# A nanobody against 2-amino-4-hydroxy-6-hydroxymethyldihydropteridine pyrophosphokinase

The target is 2-amino-4-hydroxy-6-hydroxymethyldihydropteridine pyrophosphokinase from Cardiobacteriaceae, an enzyme of folate biosynthesis. The site spans helices, strands and loops, and includes both acidic and aromatic side chains.

Target sequence: MHQHHTWIAFGSNQDQPIQQLLVARNRLAQHSGVTEIKASSLYKTPPWGYEQQPDFYNAVIHYKTNLSPLKLLELLQTIEQEQHRMRTIKNGPRTLDLDILLFDNETLETDLLTLPHPRMHERAFVIQPLTEISPNICIGKYGKAEALLKQLDTSHQTKLKIEYWK

Starting nanobody (VHH) sequence: EVQLQESGGGLVQAGGSLRLSCAASGSIAGLAEAGWYRQAPGKQREVVAVIYRYGVTNYVDSVKGRFTISRDNAKNTVYLQMNSLKPEDTAVYYCNVRRRLSYGQREWGKGTLVTVSS

Folding the sequences together gives this model.
């Protein structure tokens, strides 16, 4: 049985976003096909621009898994759907997103899944937490996470000290 | 960036039906969610319905059973079917979309007016 390495982005900004991330992390921890290796800190990004939006919270977690990329995607989609089904939208919709960033060194381009995630290299809120836990990881043709981070503006992101996350 | 254009609004008598359409300038298949919000005069914009990328939907309680959100990925269009309309449904209706890995940022249409007469 092959063991693979994967990095998953966690994000949410509405209706108790930190709680949504915690529930998702715990839900993944319960699945026998994944083992958590290392989690980044939780990061906060205040709203961008003139539109009224809540703070964005995110992290990146490194897992070992025996699941294929598509089976992992199905698991993440199931967890998202559980959060999206079990609530009213009185305070706005729940916004939990779980995205596969990388899966081993695989390159994949299908209708369902693209690996490496096509926009990850441009996103400080992805690259900063990724670099925290895996500084030397390569992102396809874009190079090492550590090198990419030097080219990105991280001044609007706050690394949070939350005891129950780490 | 995706541009959104709503259509289908208008004047309708209570008990009637309307179908709103939201045409997107690009693919909606990979979006995290699409939704409809409304704003009545003097009130804050409120969520009406959302559809997530895998077909899960949610509605505000006041429209459950009367409104149905759907999408057609081939036409890059999101719909809101509104049945059994009431005067309190009178509002400007806005569609929006949310992209993945984008700080939770939403893109909004310009709105379409729905007026329900008693």

All structures and binding effects described here are computed, not measured. Residues are numbered sequentially along each chain, without an antibody numbering scheme. Mutations are always in the binder, and each design is compared with the parent sequence, meaning the best design up to that point.

## CDR3 and the CDR2 contact with the helix

Y54V/Y103W is predicted to be harmful. In CDR2, Y54 lies against Q77 on a target helix and hydrogen bonds to it, whereas valine touches target Q77 and Q81 without that bond. In CDR3, tryptophan keeps the contacts of Y103 with target T45, F56 and F125 and adds W48. The lost bond or the bulkier ring could be responsible.

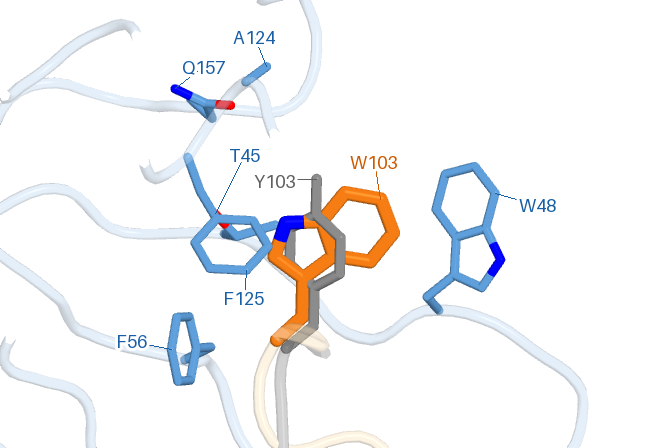
Y103W beside target T45, W48, F56 and F125, with the old side chain in gray, the new one in orange and target residues in blue. In every panel, a dashed line is a polar contact in that particular model; some don't hold up in repeat predictions, and the text doesn't count them.

The CDR3 pair R100P/R106Q is predicted to be very harmful. Binder R100 forms salt bridges with target E80, D97 and D99 and a hydrogen bond to the L98 backbone, while uncharged proline only grazes target D99 and H117. Binder R106 loses its hydrogen bond to target Q14, and binder G104 its backbone bond to target N13. A new salt bridge from binder R53 to target D99 apparently cannot compensate.

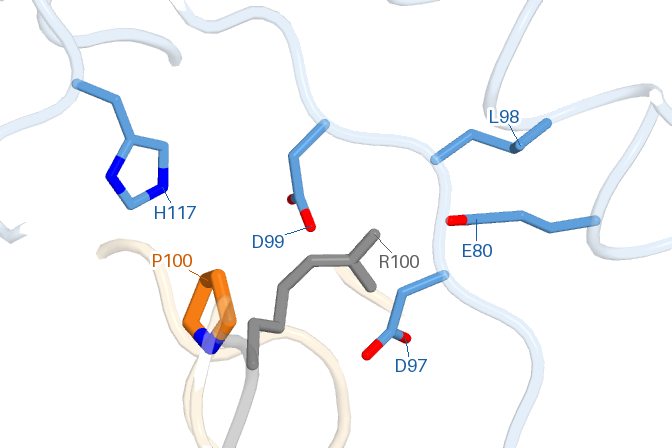
R100P with target E80, D97, L98, D99 and H117.

A strongly harmful effect is also predicted for Y59V/R106M. Y59 in CDR2 only brushes target I89, and valine has no lasting contact. Methionine at 106 rests on target P93 instead of bonding to Q14, and binder Y52 loses its hydrogen bond to the target R94 backbone. Position 106 seems the likelier cause, although Y59 could matter to the nanobody's own structure.

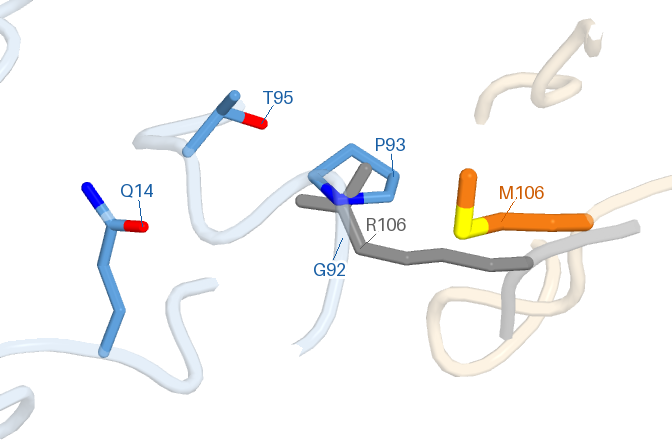
R106M with target Q14, G92, P93 and T95.

Y54D/Y103S is predicted to be very harmful. It removes the tyrosine that meets target Q77 and the one that lies on target T45, F56 and F125, leaving small polar side chains. The design cannot be placed reliably on the target, so there are no new contacts to explain the result.

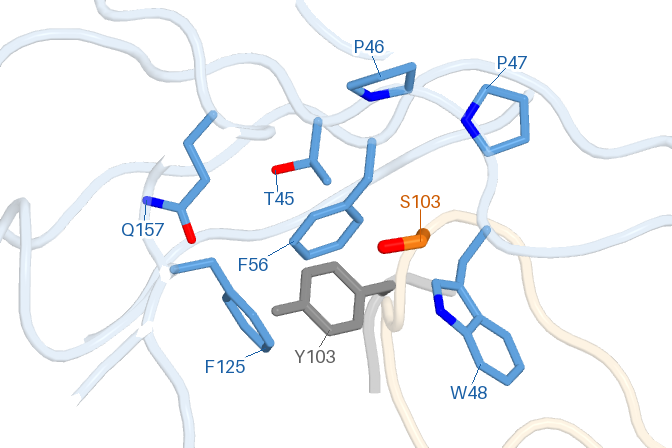
Y103S, laid onto the parent's pose, with target T45, W48, F56 and F125.

For A32H/R99N, the prediction is again very harmful. A32 in CDR1 and R99 in CDR3 both make only marginal contact with target D97. Histidine settles against target D97 and hydrogen bonds to D99, while asparagine skims target R119. Binder Y54 gains contact with target E80, and binder V56 loses target H84. These changes do not explain so large a penalty.

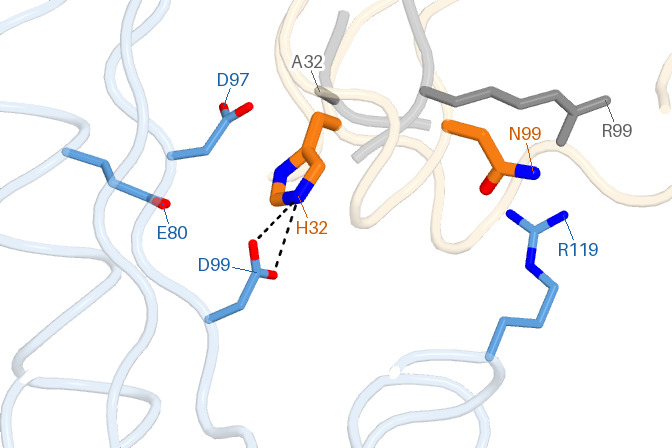
A32H/R99N with target E80, D97, D99 and R119.

Y103S/Q105R is predicted to be harmless, leaving the design about level with the parent sequence, which is retained. Serine still meets target F56 and F125 but loses T45. Binder Q105 rests against target Q53, whereas arginine only brushes Q53 and W48. An aromatic ring at 103 therefore appears dispensable, at least in this pairing.

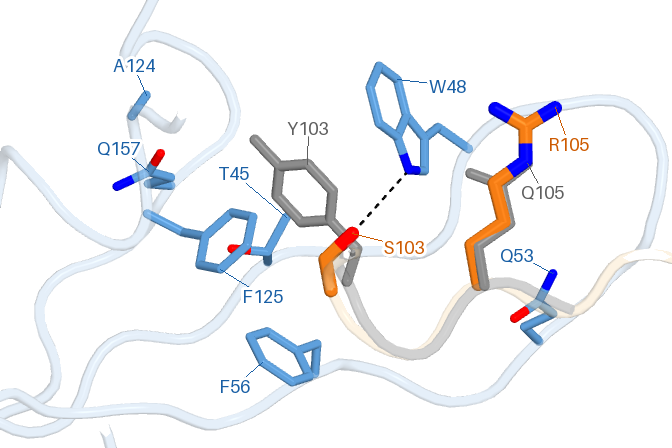
Y103S/Q105R with target T45, W48, Q53, F56 and F125.

## CDR2 around target H84 and R94

Y52K/S102L is predicted to be highly harmful. In the parent sequence, Y52 of CDR2 lies against target H84 and hydrogen bonds to the R94 backbone, while S102 of CDR3 hardly reaches target F125. No dependable model of the new complex emerges. The tyrosine has more contacts to lose, but the effects of the mutations cannot be separated.

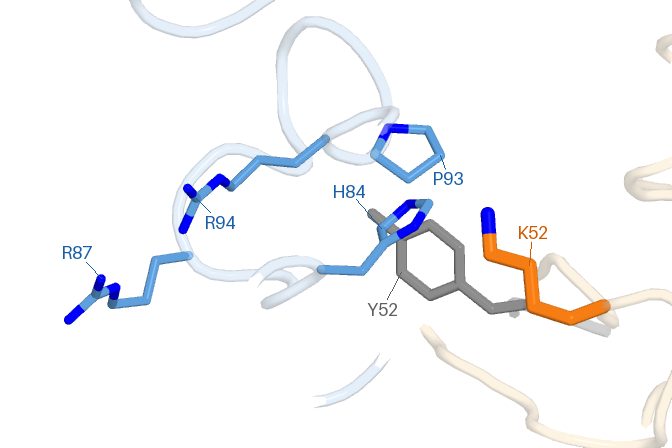
Y52K with target H84, R87, P93 and R94.

Y52Q/G104Y likewise comes out as very harmful in the prediction. Glutamine stays against target H84 but lacks the bond to R94. In CDR3, tyrosine replaces the backbone bond between G104 and target N13 with broad packing and hydrogen bonds to target D97 and the G11 and S12 backbones. Meanwhile, binder V56 and N58 lose their packing with target R85 and I89, respectively. Extensive new contacts at one position do not guarantee a better design.

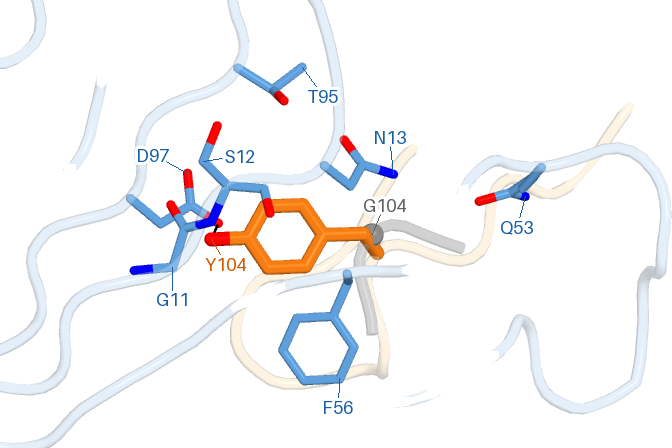
G104Y with target G11, S12, N13, F56 and D97.

The CDR2 pair Y52N/Y59H is predicted to be harmful. The short asparagine scarcely reaches target H84, and position 59 remains marginal beside target I89. Binder V56 also comes away from target H84 and R85, and binder N58 loses its hydrogen bond to the target H84 backbone. One or both tyrosines may help seat this stretch of CDR2.

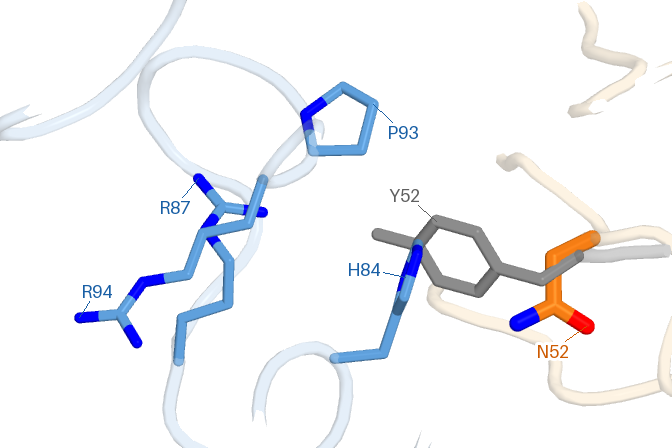
Y52N with target H84, R87, P93 and R94.

## The W48 loop, the helix and the acidic patch of the target

Y54L/Q105W is predicted to be helpful, and this design becomes the parent sequence. Leucine gives up the hydrogen bond to target Q77 but lies along both Q77 and Q81. Tryptophan keeps the contact with target Q53 and extends onto P47 and W48, while binder Y103 gains a backbone hydrogen bond to target N13. A broad indole ring plausibly suits the nonpolar proline and tryptophan surfaces of this loop, although either mutation could supply the gain.

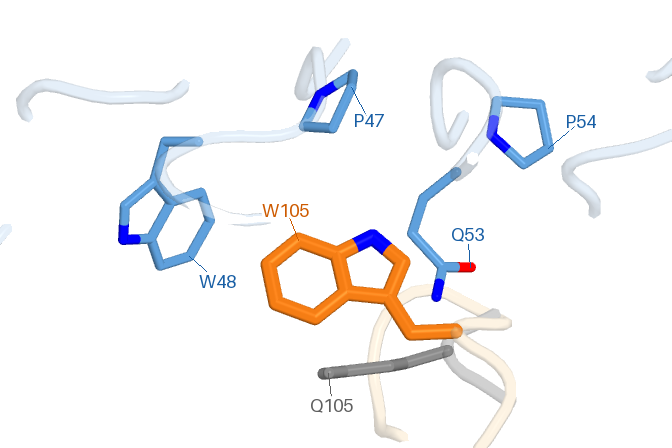
Q105W with target P47, W48, Q53 and P54.

On the new parent sequence, R98E/W105V is predicted to be very harmful. R98 in CDR3 rests on target T95 and forms a salt bridge with D97, so glutamate puts a negative charge beside another. Valine at 105 touches target Y50 in place of P47, W48 and Q53. The nanobody shifts, and binder Y52 loses its bond to target R94. Charge repulsion and lost aromatic packing may both contribute.

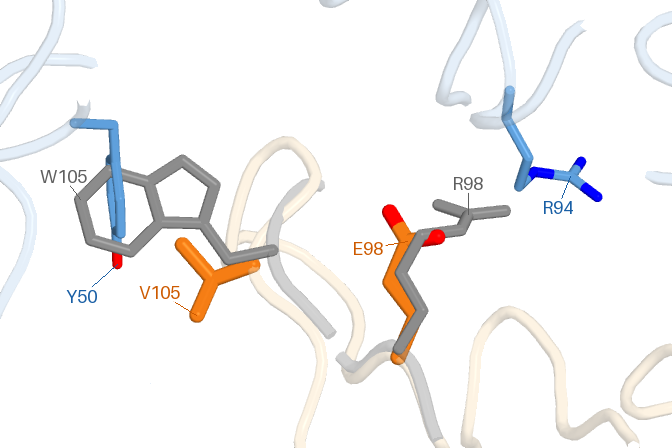
R98E/W105V with target Y50 and R94, the old binder laid onto the new pose.

A harmful effect is predicted for Y52R/Y59R. Arginine at 52 preserves the tyrosine's contacts with target H84 and R94 and adds a hydrogen bond to H84, while position 59 still only grazes target I89. However, binder L54 loses target Q81, binder V56 loses target R85, and binder N58 loses its bond to the target H84 backbone. The cost may lie in these neighbouring contacts.

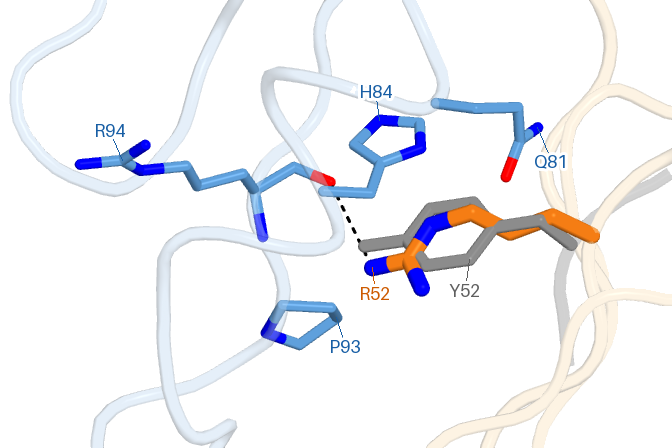
Y52R with target Q81, H84, P93 and R94.

V50I/R106T is predicted to be strongly harmful. V50 in CDR2 sits on target P93, whereas isoleucine only skims H84. In this parent sequence, binder R106 hydrogen bonds to target Q14 and, through its backbone, to target Q53, but threonine holds no stable contact. The binder moves, and its Y52 loses both target H84 and R94, suggesting that the cost spreads beyond the mutated positions.

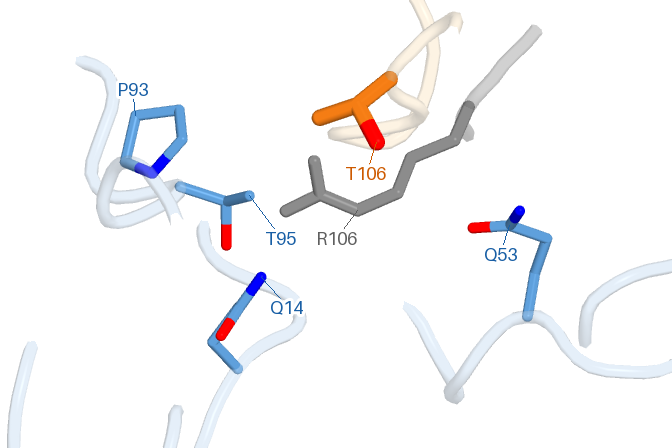
R106T with target Q14, Q53, P93 and T95.

L54Y/R100P is predicted to be harmful. The restored tyrosine lies against target Q77, E80 and Q81. Proline gives up the salt bridges to target E80, D97 and D99, making a backbone hydrogen bond to R119 instead. Binder R53 takes over the links to target D99 and the L98 backbone, which suggests that this acidic patch favors a positive side chain even when R100 is absent.

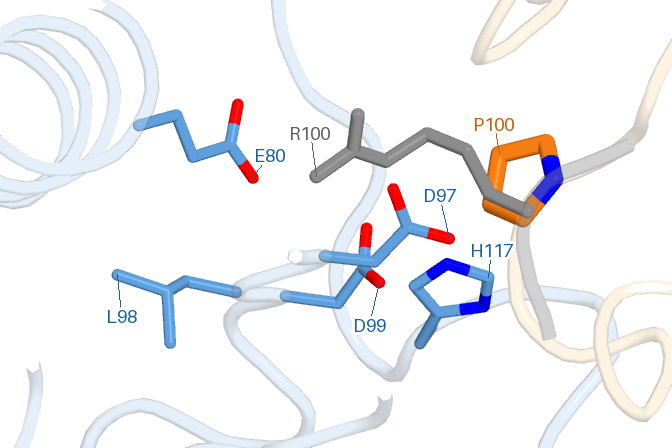
R100P beside target E80, D97, L98, D99 and H117.

With L54V/Y103F, the predicted effect is very harmful. Valine touches target Q77 and Q81 as leucine does. Phenylalanine keeps the backbone bond to target N13 and the contacts with T45, W48, F56 and F125 that binder Y103 makes in this parent sequence. The design has a shorter side chain at 54 and no hydroxyl at 103, but the contacts do not explain the result.

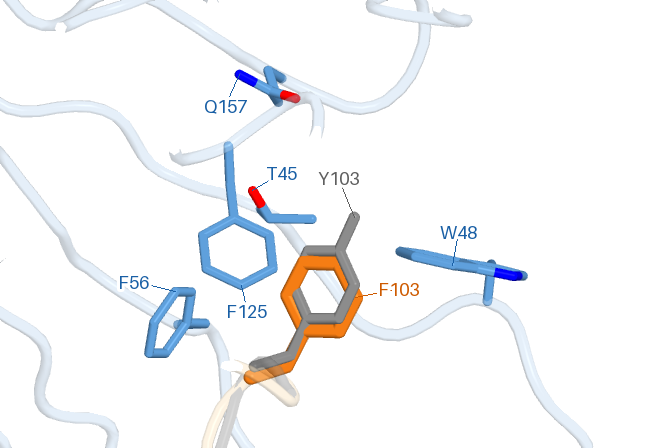
Y103F with target T45, W48, F56, F125 and Q157.

## Around the target loop from R85 to T95

R98L/R106I is predicted to be very harmful. Leucine touches target P93 in place of T95 and cannot form the salt bridge to D97. Isoleucine loses the bonds to target Q14 and Q53 and finds no lasting partner. The nanobody again changes position, consistent with these CDR3 arginines holding it in place through polar interactions that aliphatic side chains cannot supply.

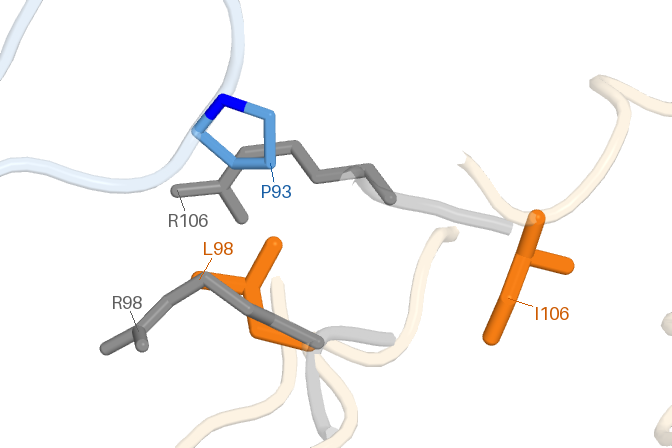
R98L/R106I with target P93, the old binder laid onto the new pose.

The prediction for N58D/R106Q is strongly harmful too. Binder N58 bonds to the target H84 backbone and rests on I89, while aspartate pairs with target R85 and touches M86. Glutamine at 106 lies on target P93 without bonding to Q14 or Q53. The binder is displaced, with its V50 leaving target P93 and its Y52 losing target R94, so the new salt bridge seems a poor exchange.

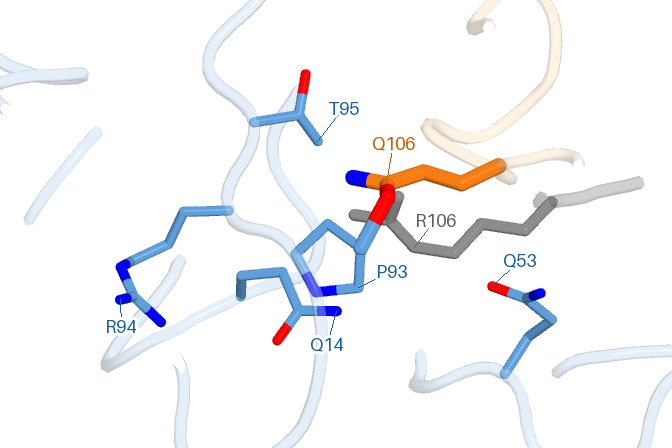
R106Q with target Q14, Q53, P93, R94 and T95.

E33S/V56L is predicted to be helpful, and both mutations are carried forward. E33 in CDR1 only brushes target P93, R94 and T95, and serine has no persistent contact. Leucine at 56 keeps the valine's contacts with target H84 and R85 but not Q81. The contacts offer no clear explanation. Leucine may fit the end of the helix better, or removing a glutamate with no salt bridge to the target may help.

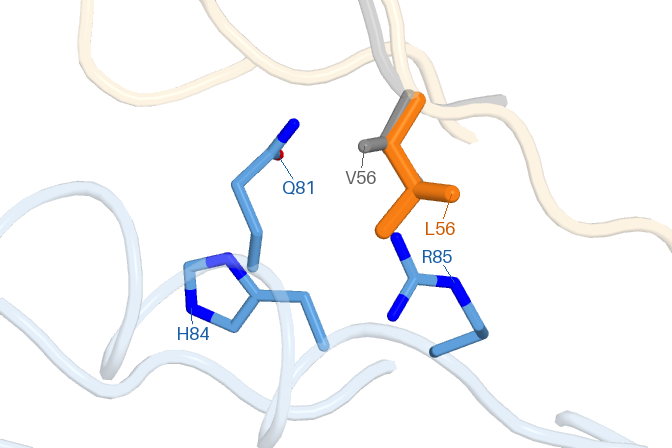
V56L with target Q81, H84 and R85.

## The interface as a whole

The best design overall carries E33S/Y54L/V56L/Q105W. It is predicted to bind better than the starting nanobody, and its interface is modelled with confidence.

Final sequence: EVQLQESGGGLVQAGGSLRLSCAASGSIAGLASAGWYRQAPGKQREVVAVIYRLGLTNYVDSVKGRFTISRDNAKNTVYLQMNSLKPEDTAVYYCNVRRRLSYGWREWGKGTLVTVSS

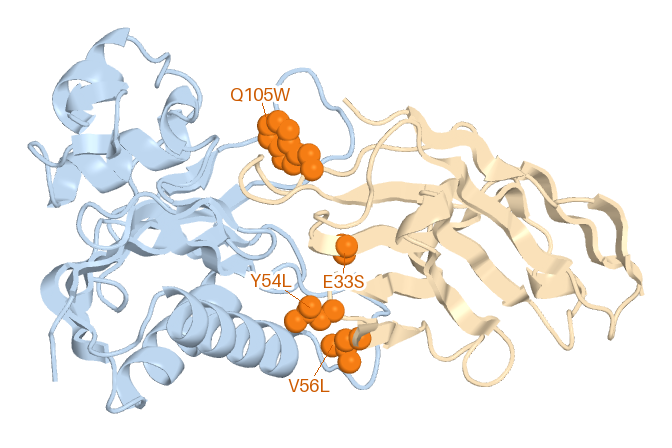
The whole final complex, with the target in pale blue, the binder in pale orange and the side chains of E33S/Y54L/V56L/Q105W as orange spheres.

Because the mutations come in pairs, preferences at single positions are inferences. In CDR3, the predictions favor arginines at 98 and 100, facing the acidic patch of target E80, D97 and D99. They also favor arginine at 106, reaching target Q14, since every design that replaces it is predicted to be very harmful. Binder L101, which is never varied, lies against target D99, H117, F125 and V126. Tryptophan is favored at 105, where it covers target P47, W48, Y50 and Q53 in the final model. Binder Y103 sits on the neighbouring aromatic surface, though serine is tolerated there in one pairing.

In CDR2, the predictions favor tyrosine at 52 and asparagine at 58, which bond to the target backbone at R94 and H84, respectively. They favor leucines at 54 and 56 along the helix and valine at 50 against target P93. From the framework, V47 touches target I89 and K64 bonds to the target R87 backbone.

The predictions argue against removing the CDR3 arginines, placing a negative charge beside target D97, replacing binder Y52, or using valine or aspartate at 54. Overall, they favor nonpolar side chains against the target's helix and W48 loop, with the binder's pose and its salt bridges from R98 and R100 left intact.